# Side-chain substitutions in a nanobody against a NIPSNAP protein

The target is a NIPSNAP domain-containing protein from Micrococcales.

Target sequence: MIVEMTRFRVRPGAEERAAEWMNFLRSNPEAFRETLEPEQMYVETIFSEVLDSVMYLYWYSVQGEGRRSVLESEHWLDAKHLEFWRECIDPEFPPQELTPQVHMAPERVEAAMRPRG

Starting nanobody: QVQLVESGGGLVQAGGSLRLSCAASGFTDTIYYMAWFRRAPGKEREFVAAIIWSSGRTFYTDSVKGRFTISRDHAKNTVSLQMNSLRPEDTAVYYCAASELILRRFVESFFDYWGQGTRVTVSA

Co-folded model of the target and the binder:
């Protein structure tokens, strides 16, 4: 099981568009779930904060460690993700990967997070 | 302006090995993925392998897992693909690609930078 979190900076002035992006994801839960399981993405959570008047998005994920399913064909949701990404994410700010320190779940929850075939 | 140049392609017999290399110039800290794609004759370009540039975490299409290894060298701004146990169906033009997007979808529309390709031919 792999736990990751990466921080991205939102372009100055793109804060409202970033909120639209998050609303788009919340409004399309079935399509969003369709992209997760083939990639062995057990949990994906996006956090936001405003720090010193700058907006950041944090991509938190819990993923399988074994053979990874990779979506090798486009899903219609991917086109919208790409559109929002290019409009919202600041290309001048390198992604910052945070170091996991502690991650814990009950054994029954961990057992549900196992690779498929 | 990132520029990618592949090398290492050639003719090899089935069961053999090749090592592809991709040299990046103009490389920036905002590149998140480096990847290899391939195009077999008469087919669309398909994903082979990817690596997160910073962490070194790797991803493979199912048909190459266990046979191919992607790696990177930060000092030389290169990514390599070691291809072992080659099969005739691995015959293709192999392309190096780079992306600034974190979205874990390895389709060509998500990659903004491409090399010109290097040809790999695996004879039976």
């Amino acid at each position: 099981m792999i736990v990751e979190m990466t921080r991205f900076r939102v372009r100055p002035g793109a804060e409202e568009r970033a909120a639209e992006w998050m609303n788009f994801l919340r409004s399309n839960p079935e399509a969003f779930r369709e992209t997760l399981e083939p990639e062995q993405m057990y949990v994906e959570t996006i956090f936001s904060e405003v720090l010193d008047s700058v907006m950041y998005l944090y991509w938190y994920s819990v993923q399988g460690e074994g053979r990874r399913s990779v979506l090798e064909s486009e899903h219609w949701l991917d086109a919208k993700h790409l559109e929002f990404w290019r409009e919202c994410i600041d290309p001048e700010f390198p992604p910052q990967e945070l170091t996991p320190q502690v991650h814990m779940a009950p054994e029954r929850v961990e057992a549900a997070m196992r690779p498929r075939g | 302006q990132v520029q990618l140049v592949e090398s290492g392609g050639g003719l090899v017999q089935a069961g053999g090995s090749l090592r592809l290399s991709c040299a990046a110039s103009g490389f920036t800290d905002t590149i998140y993925y480096m990847a290899w794609f391939r195009r077999a004759p008469g087919k669309e370009r398909e994903f082979v392998a990817a690596i997160i540039w910073s962490s070194g975490r790797t991803f493979y299409t199912d048909s190459v897992k266990g046979r191919f290894t992607i790696s990177r060298d930060h000092a030389k701004n290169t990514v390599s693909l070691q291809m072992n146990s080659l099969r005739p169906e691995d015959t293709a033009v192999y392309y190096c690609a780079a992306s600034e997007l974190i979205l874990r979808r390895f389709v060509e529309s998500f990659f903004d930078y491409w090399g010109q390709g290097t040809r790999v031919t695996v004879s039976a």

All structures and binding outcomes here were computed, not measured.

1. The first design combined Ser55→Tyr in the nanobody's CDR2 loop with Ser109→Val in CDR3. Ser55 only grazed target Glu97, while Ser109 hydrogen-bonded to target Glu74. The pair was predicted to diminish binding, so the starting nanobody remained the baseline. No reliable binding pose emerged, though valine's lack of a hydroxyl for Glu74 may have contributed.

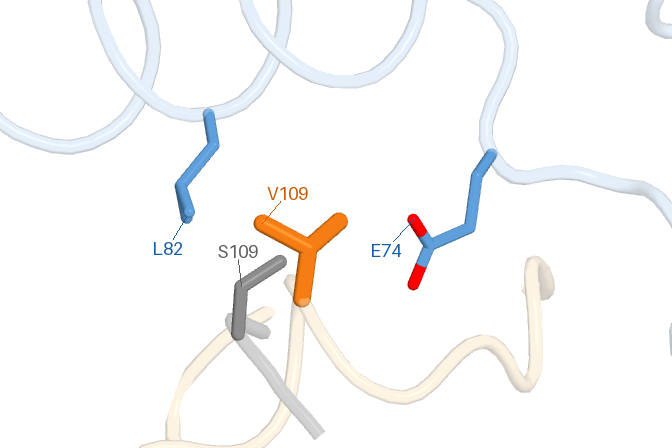
Ser109→Val beside target Glu74 and Leu82, with the old side chain gray, the new one orange and target residues blue. Throughout, dashed lines are the polar contacts of just the one model drawn; the discussion ignores those that don't recur across predictions.

2. Next came Ser54→Ile and Phe59→Pro in CDR2, with Phe110→Trp in CDR3. Ser54 hydrogen-bonded to target Glu97, Phe59 had no consistent partner, and Phe110 rested against target Asp78 and Leu82. The result was a predicted loss, with no dependable pose. A missing hydrogen bond, a proline-strained backbone or an oversized ring could each have been responsible.

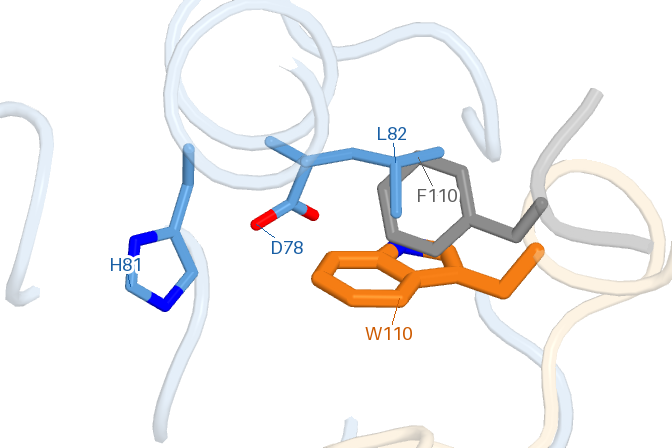
Phe110→Trp with target Asp78, His81 and Leu82.

3. Phe110→Asn alone replaced the ring lying against target Asp78 and Leu82. This design was predicted to bind more weakly. Its placement was uncertain, but a small polar amide would probably cover the leucine on that target helix less well than phenylalanine did.

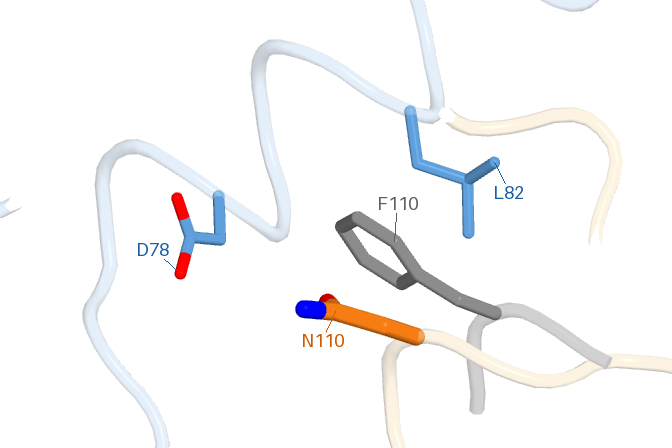
Phe110→Asn with target Asp78 and Leu82.

4. Arg105→Tyr and Ser109→Leu both altered CDR3. Arg105 formed salt bridges with target Glu39 and Asp78, touched Leu71 and hydrogen-bonded to the Ser73 backbone, while Ser109 bonded to Glu74. The modelled interface deteriorated, leaving no trustworthy contacts to inspect. Removing a positive charge and a small hydrogen-bond donor plausibly suited this acidic patch poorly.

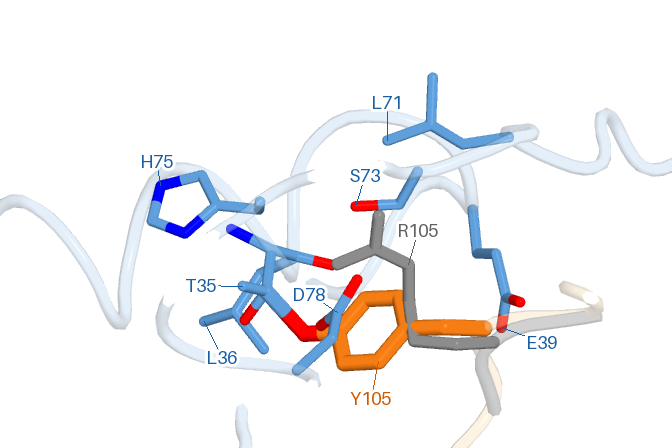
Arg105→Tyr among target residues including Glu39, Leu71, Ser73 and Asp78.

5. Arg57→Leu changed a CDR2 residue that touched target Ile2, formed a salt bridge with Glu4 and hydrogen-bonded to Gln63. The design was expected to be a weaker binder. Its pose was unresolved, but leucine can supply neither polar interaction with these target strands, a likely reason for the loss.

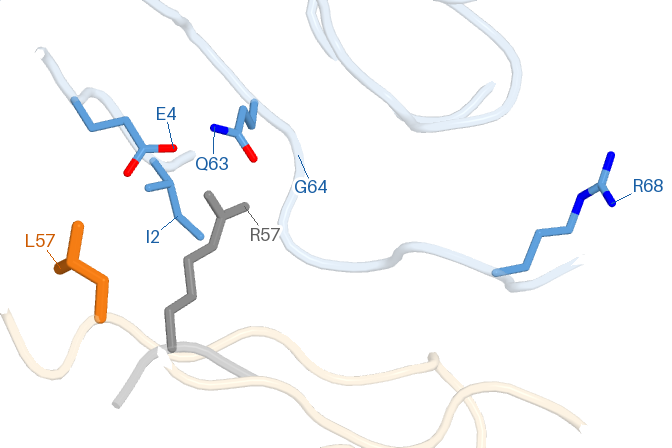
Arg57→Leu near target Ile2, Glu4, Gln63 and Arg68.

6. Glu100→Leu replaced a CDR3 residue that only brushed target Trp85 and Pro91. It was predicted to boost binding and entered the baseline. Leu100 settled against Pro91, while nanobody Thr30 gained contact with target Phe93 and nanobody Arg105 with target Glu39. A nonpolar side chain probably suited the proline ring, and shedding a negative charge near an acidic surface may also have helped.

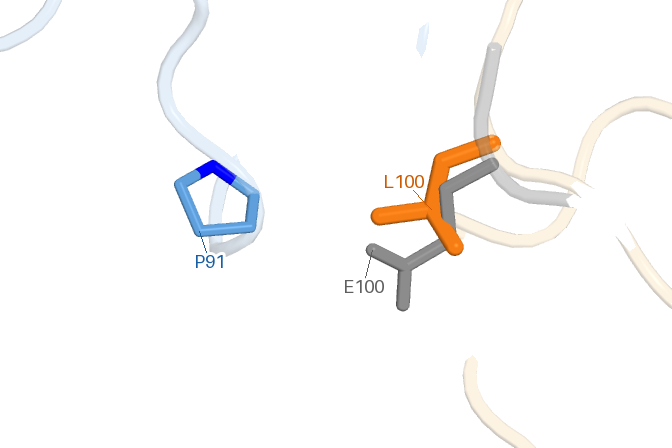
Glu100→Leu beside target Pro91.

7. Thr30→Asp in CDR1 came with Leu103→Ile and Phe110→Arg in CDR3. Thr30 lay along the target loop from Pro91 to Pro94, hydrogen-bonding to the Pro91 backbone. Leu103 touched target His81, and Phe110 covered Asp78 and Leu82. A large predicted loss followed, without a credible pose. Aspartate may have been repelled by target Glu92, and losing Phe110 had already been unfavorable by itself.

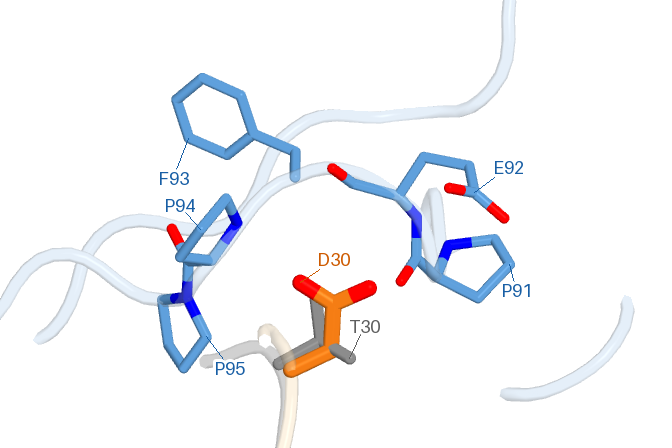
Thr30→Asp, overlaid on the earlier design's pose, with target Pro91 through Pro95.

8. This design combined Thr30→His, Arg105→Lys and Ser109→Arg. Thr30 held the target's Pro91 loop, Arg105 touched Thr35 and paired with Glu39 and Asp78, and Ser109 bonded to Glu74. The modelled interface improved, and all three were carried forward. His30 touched Pro91, which nanobody Leu100 released, and Lys105 kept the salt bridges. Arg109 formed a salt bridge with target Glu74, touched Ala79 and bonded through its backbone to Arg86. The added charge pairing may have helped, though its effect was not isolated.

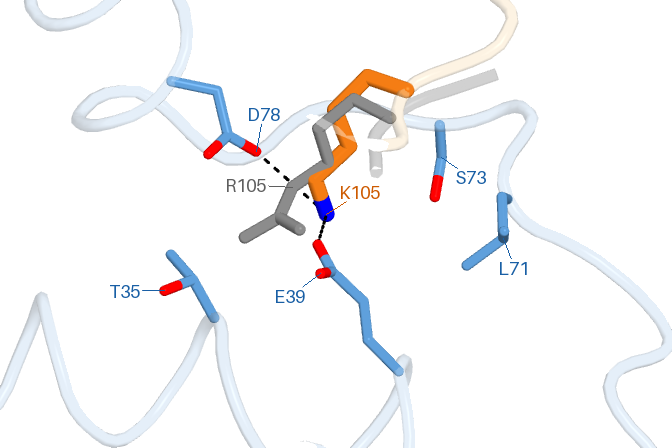
Arg105→Lys near target Thr35, Glu39 and Asp78.

9. Val107→Thr and Phe110→Trp were tried together in CDR3. Val107 sat against target Glu72 and Ser73, and Phe110 against Glu74, Asp78 and Leu82. The design was predicted to bind far more weakly and could not be placed reliably. Tryptophan may have been too bulky, or threonine too polar for valine's spot.

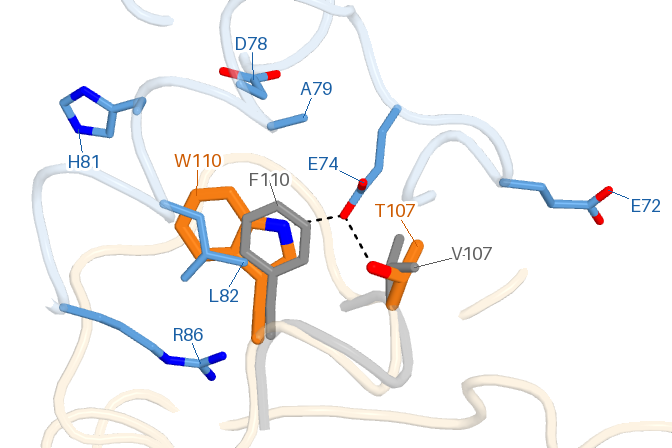
Phe110→Trp and Val107→Thr near target Glu72, Glu74, Asp78 and Leu82.

10. Tyr32→Asn, Ser54→His and Val107→Thr spanned all three binding loops. Tyr32 leaned on target Pro95, Ser54 bonded to Glu97, and Val107 met Glu72 and Ser73. The modelled interface deteriorated sharply. With no settled pose, the cause stayed unclear, although losing the packing of an aromatic ring on proline was one candidate.

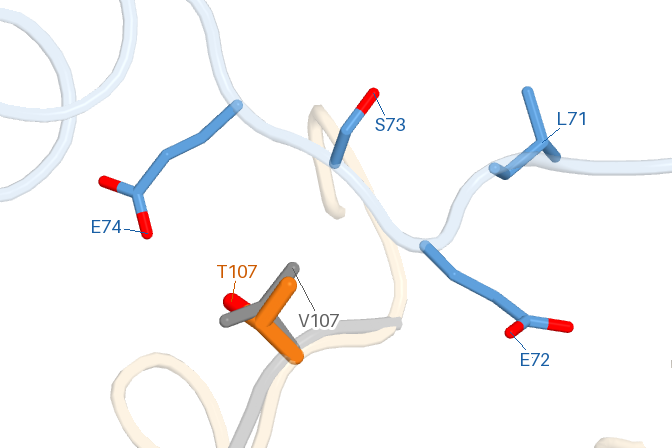
Val107→Thr, overlaid on the earlier design's pose, with target Leu71 through Glu74.

11. His30→Val accompanied Ser55→Ala and Arg57→Thr. His30 touched target Pro91, and Ser55 skimmed Glu97. Arg57 engaged target Ile2, Glu4 and Gln63, close to the similarly charged Arg68. This was expected to be a much weaker binder, and its contacts were uncertain. As in design 5, losing arginine's polar interactions was a plausible cause.

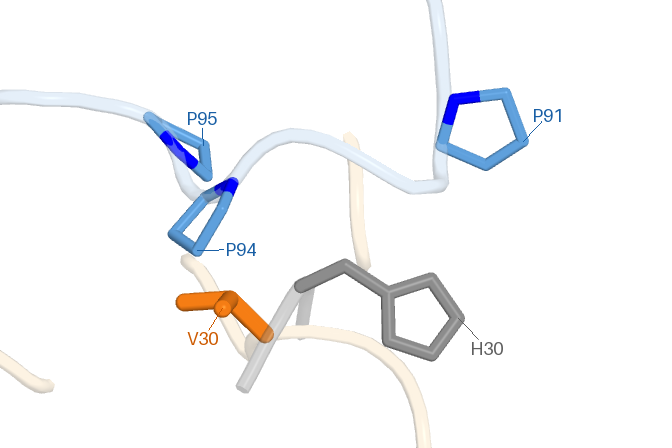
His30→Val with target Pro91, Pro94 and Pro95.

12. Ile102→His, Arg104→Asn and Lys105→Leu reworked the middle of CDR3. Ile102 nestled among target Phe8, Trp59 and Trp85. Arg104 hydrogen-bonded to target Gln63 and the Glu39 backbone while lying against Arg68, and Lys105 paired with Glu39 and Asp78. The combination was predicted to diminish binding greatly. No clear pose remained, perhaps because a polar ring entered an aromatic pocket just as the salt bridges were removed.

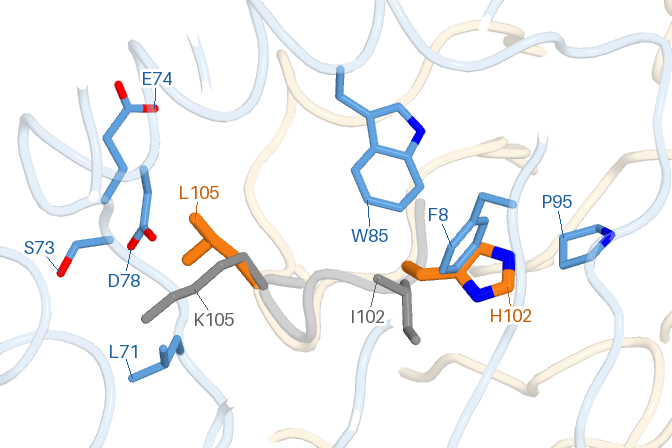
Lys105→Leu and Ile102→His near target Phe8, Asp78 and Trp85.

13. Arg104→Asn was then tested alone, replacing the donor to target Gln63 and the Glu39 backbone. The outcome was a predicted loss. Asn104 touched Glu39 without making those hydrogen bonds, although nanobody Arg109 gained packing against target Glu74. Arginine's reach apparently outweighed any repulsion from target Arg68.

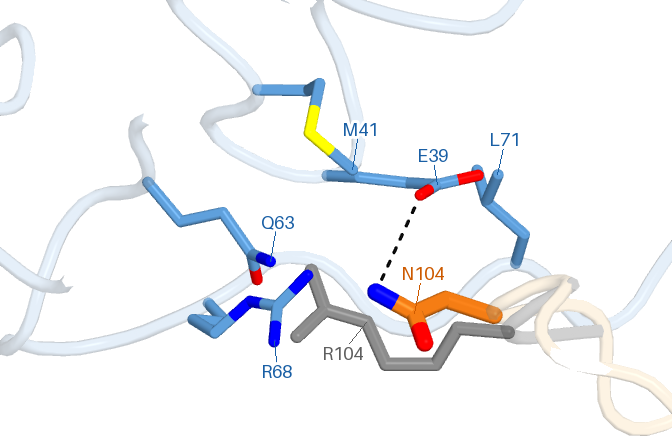
Arg104→Asn near target Glu39, Gln63 and Arg68.

14. Leu101→Ser was paired with Lys105→Arg in CDR3. Leu101 contacted target Leu82 and Trp85, and Lys105 bridged to Glu39 and Asp78. Predicted to bind more tightly, this design became the baseline. Ser101 still touched Trp85, while nanobody Leu103 picked up Leu82. Arg105 retained the salt bridges and added a hydrogen bond to the target's Thr35 backbone. Arginine's broader bonding or the repacking could have explained the gain.

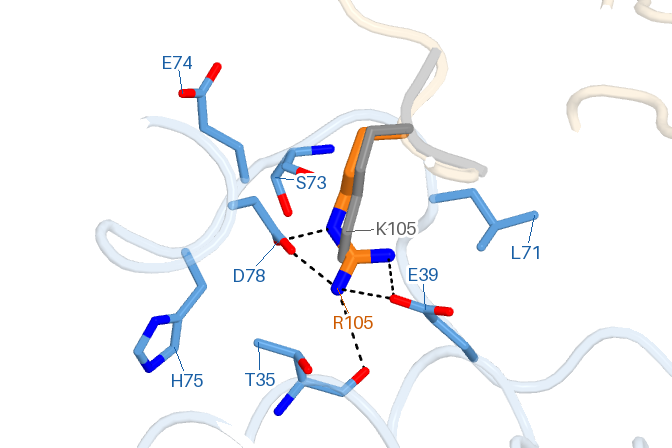
Lys105→Arg near target Thr35, Glu39 and Asp78.

15. Arg104→Lys, Arg105→Tyr and Phe106→Glu changed consecutive CDR3 residues. Arg104 bonded to target Gln63, Arg105 to Thr35, Glu39 and Asp78, and Phe106 to Leu71, backbone to backbone. The modelled interface deteriorated. Lys104 took over the salt bridges but gave up Gln63, Tyr105 merely grazed target Arg68, and CDR1 contacts shifted. Glu106 sat near target Glu39, so repulsion probably compounded the lost hydrogen bonds.

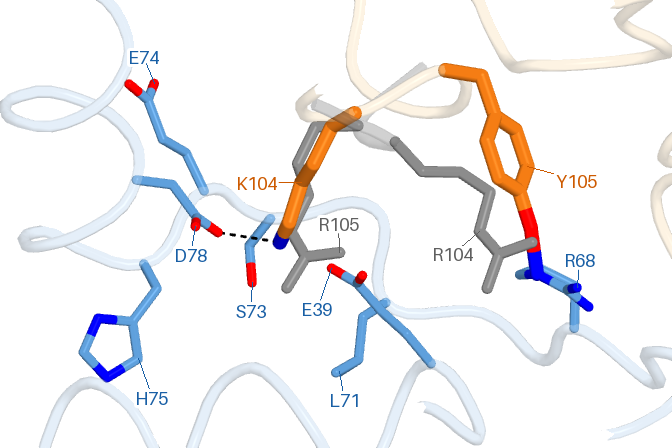
Arg105→Tyr and Arg104→Lys near target Glu39, Arg68 and Asp78.

16. Arg105→Tyr returned alongside Val107→Gln. Arg105 engaged target Thr35, Glu39 and Asp78, while Val107 rested on Glu72 and Ser73. The design was predicted to bind more weakly. Tyr105 packed broadly and hydrogen-bonded to Glu39 and Asp78, and Gln107 touched Glu72 and bonded to the Ser73 backbone. However, nanobody framework residues Phe47 and Thr61 lost Glu72, and Arg109 lost its salt bridge. Neutral hydrogen bonds seemingly did not make up for charge pairing and those contacts.

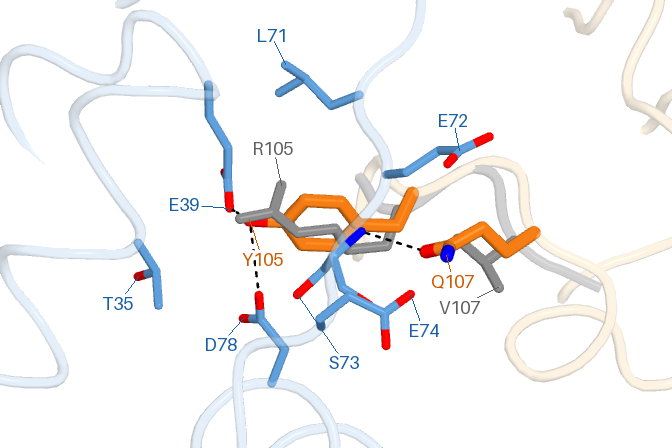
Arg105→Tyr and Val107→Gln near target Glu39, Glu72, Ser73 and Asp78.

17. Asp29→Glu and His30→Gly in CDR1 came with Arg109→Ser. Asp29 touched target Pro94 and His30 touched Pro91, while Arg109 paired with Glu74 and bonded through its backbone to Arg86. The result was a predicted gain, and all three were kept. Glu29 retained Pro94, and Ser109 hydrogen-bonded to Glu74 and, through its backbone, Arg86. Nanobody Thr28 and the Gly30 backbone bonded to the Pro91 backbone. Nanobody Leu100 regained Pro91 and bonded through its backbone to target Trp85. Glycine may have let the loops fit more closely, offsetting nanobody Phe27's lost contact with target Glu92 and Arg105's lost bonds to Thr35 and Glu39.

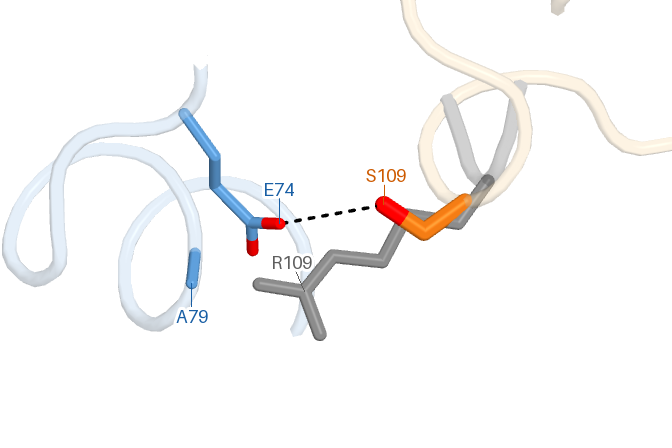
Arg109→Ser with target Glu74 and Ala79.

Design 17 was the best overall and was predicted to bind far more tightly than the start. Its net substitutions were Asp29→Glu, Thr30→Gly, Glu100→Leu and Leu101→Ser.

Final nanobody: QVQLVESGGGLVQAGGSLRLSCAASGFTEGIYYMAWFRRAPGKEREFVAAIIWSSGRTFYTDSVKGRFTISRDHAKNTVSLQMNSLRPEDTAVYYCAASLSILRRFVESFFDYWGQGTRVTVSA

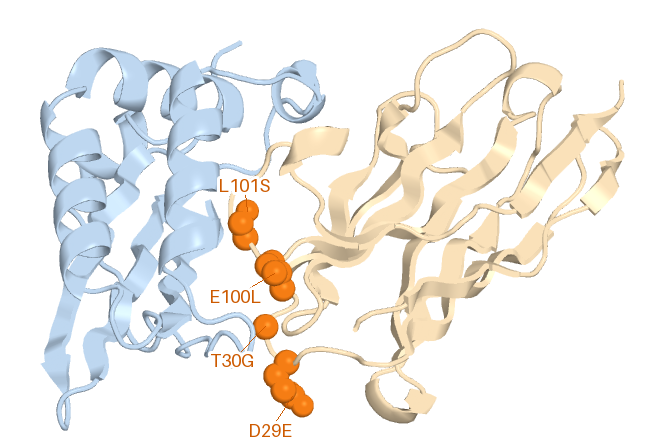
The final complex, with the target pale blue, the nanobody pale orange and side chains that differ from the start as orange spheres.

Against this target, the predictions favor a CDR3 that combines nonpolar packing with well-placed positive charge. Ile102 filled the target's Phe8, Trp59 and Trp85 pocket, Leu103 and Phe110 covered the helix around Leu82, and Leu100 met Pro91. Nanobody position 105 suited arginine or lysine facing target Asp78, while Arg104 and CDR2's Arg57 reached Gln63, with Arg57 also pairing with Glu4. Single substitutions directly supported Arg57, Leu100, Arg104 and Phe110; the other preferences were inferred from combined changes.

Around that core, the predictions favor backbone bonding from Gly30 to target Pro91, Tyr32 against Pro95, Ser54 at Glu97, Val107 beside Glu72, and serine or arginine at 109 for Glu74. They disfavor glutamate at nanobody position 100, shorter neutral residues at 57 or 104, and asparagine at 110. Every design with a neutral residue at 105, a hydrophobic one at 109 or any replacement for Val107 or Phe110 was also predicted to bind more weakly.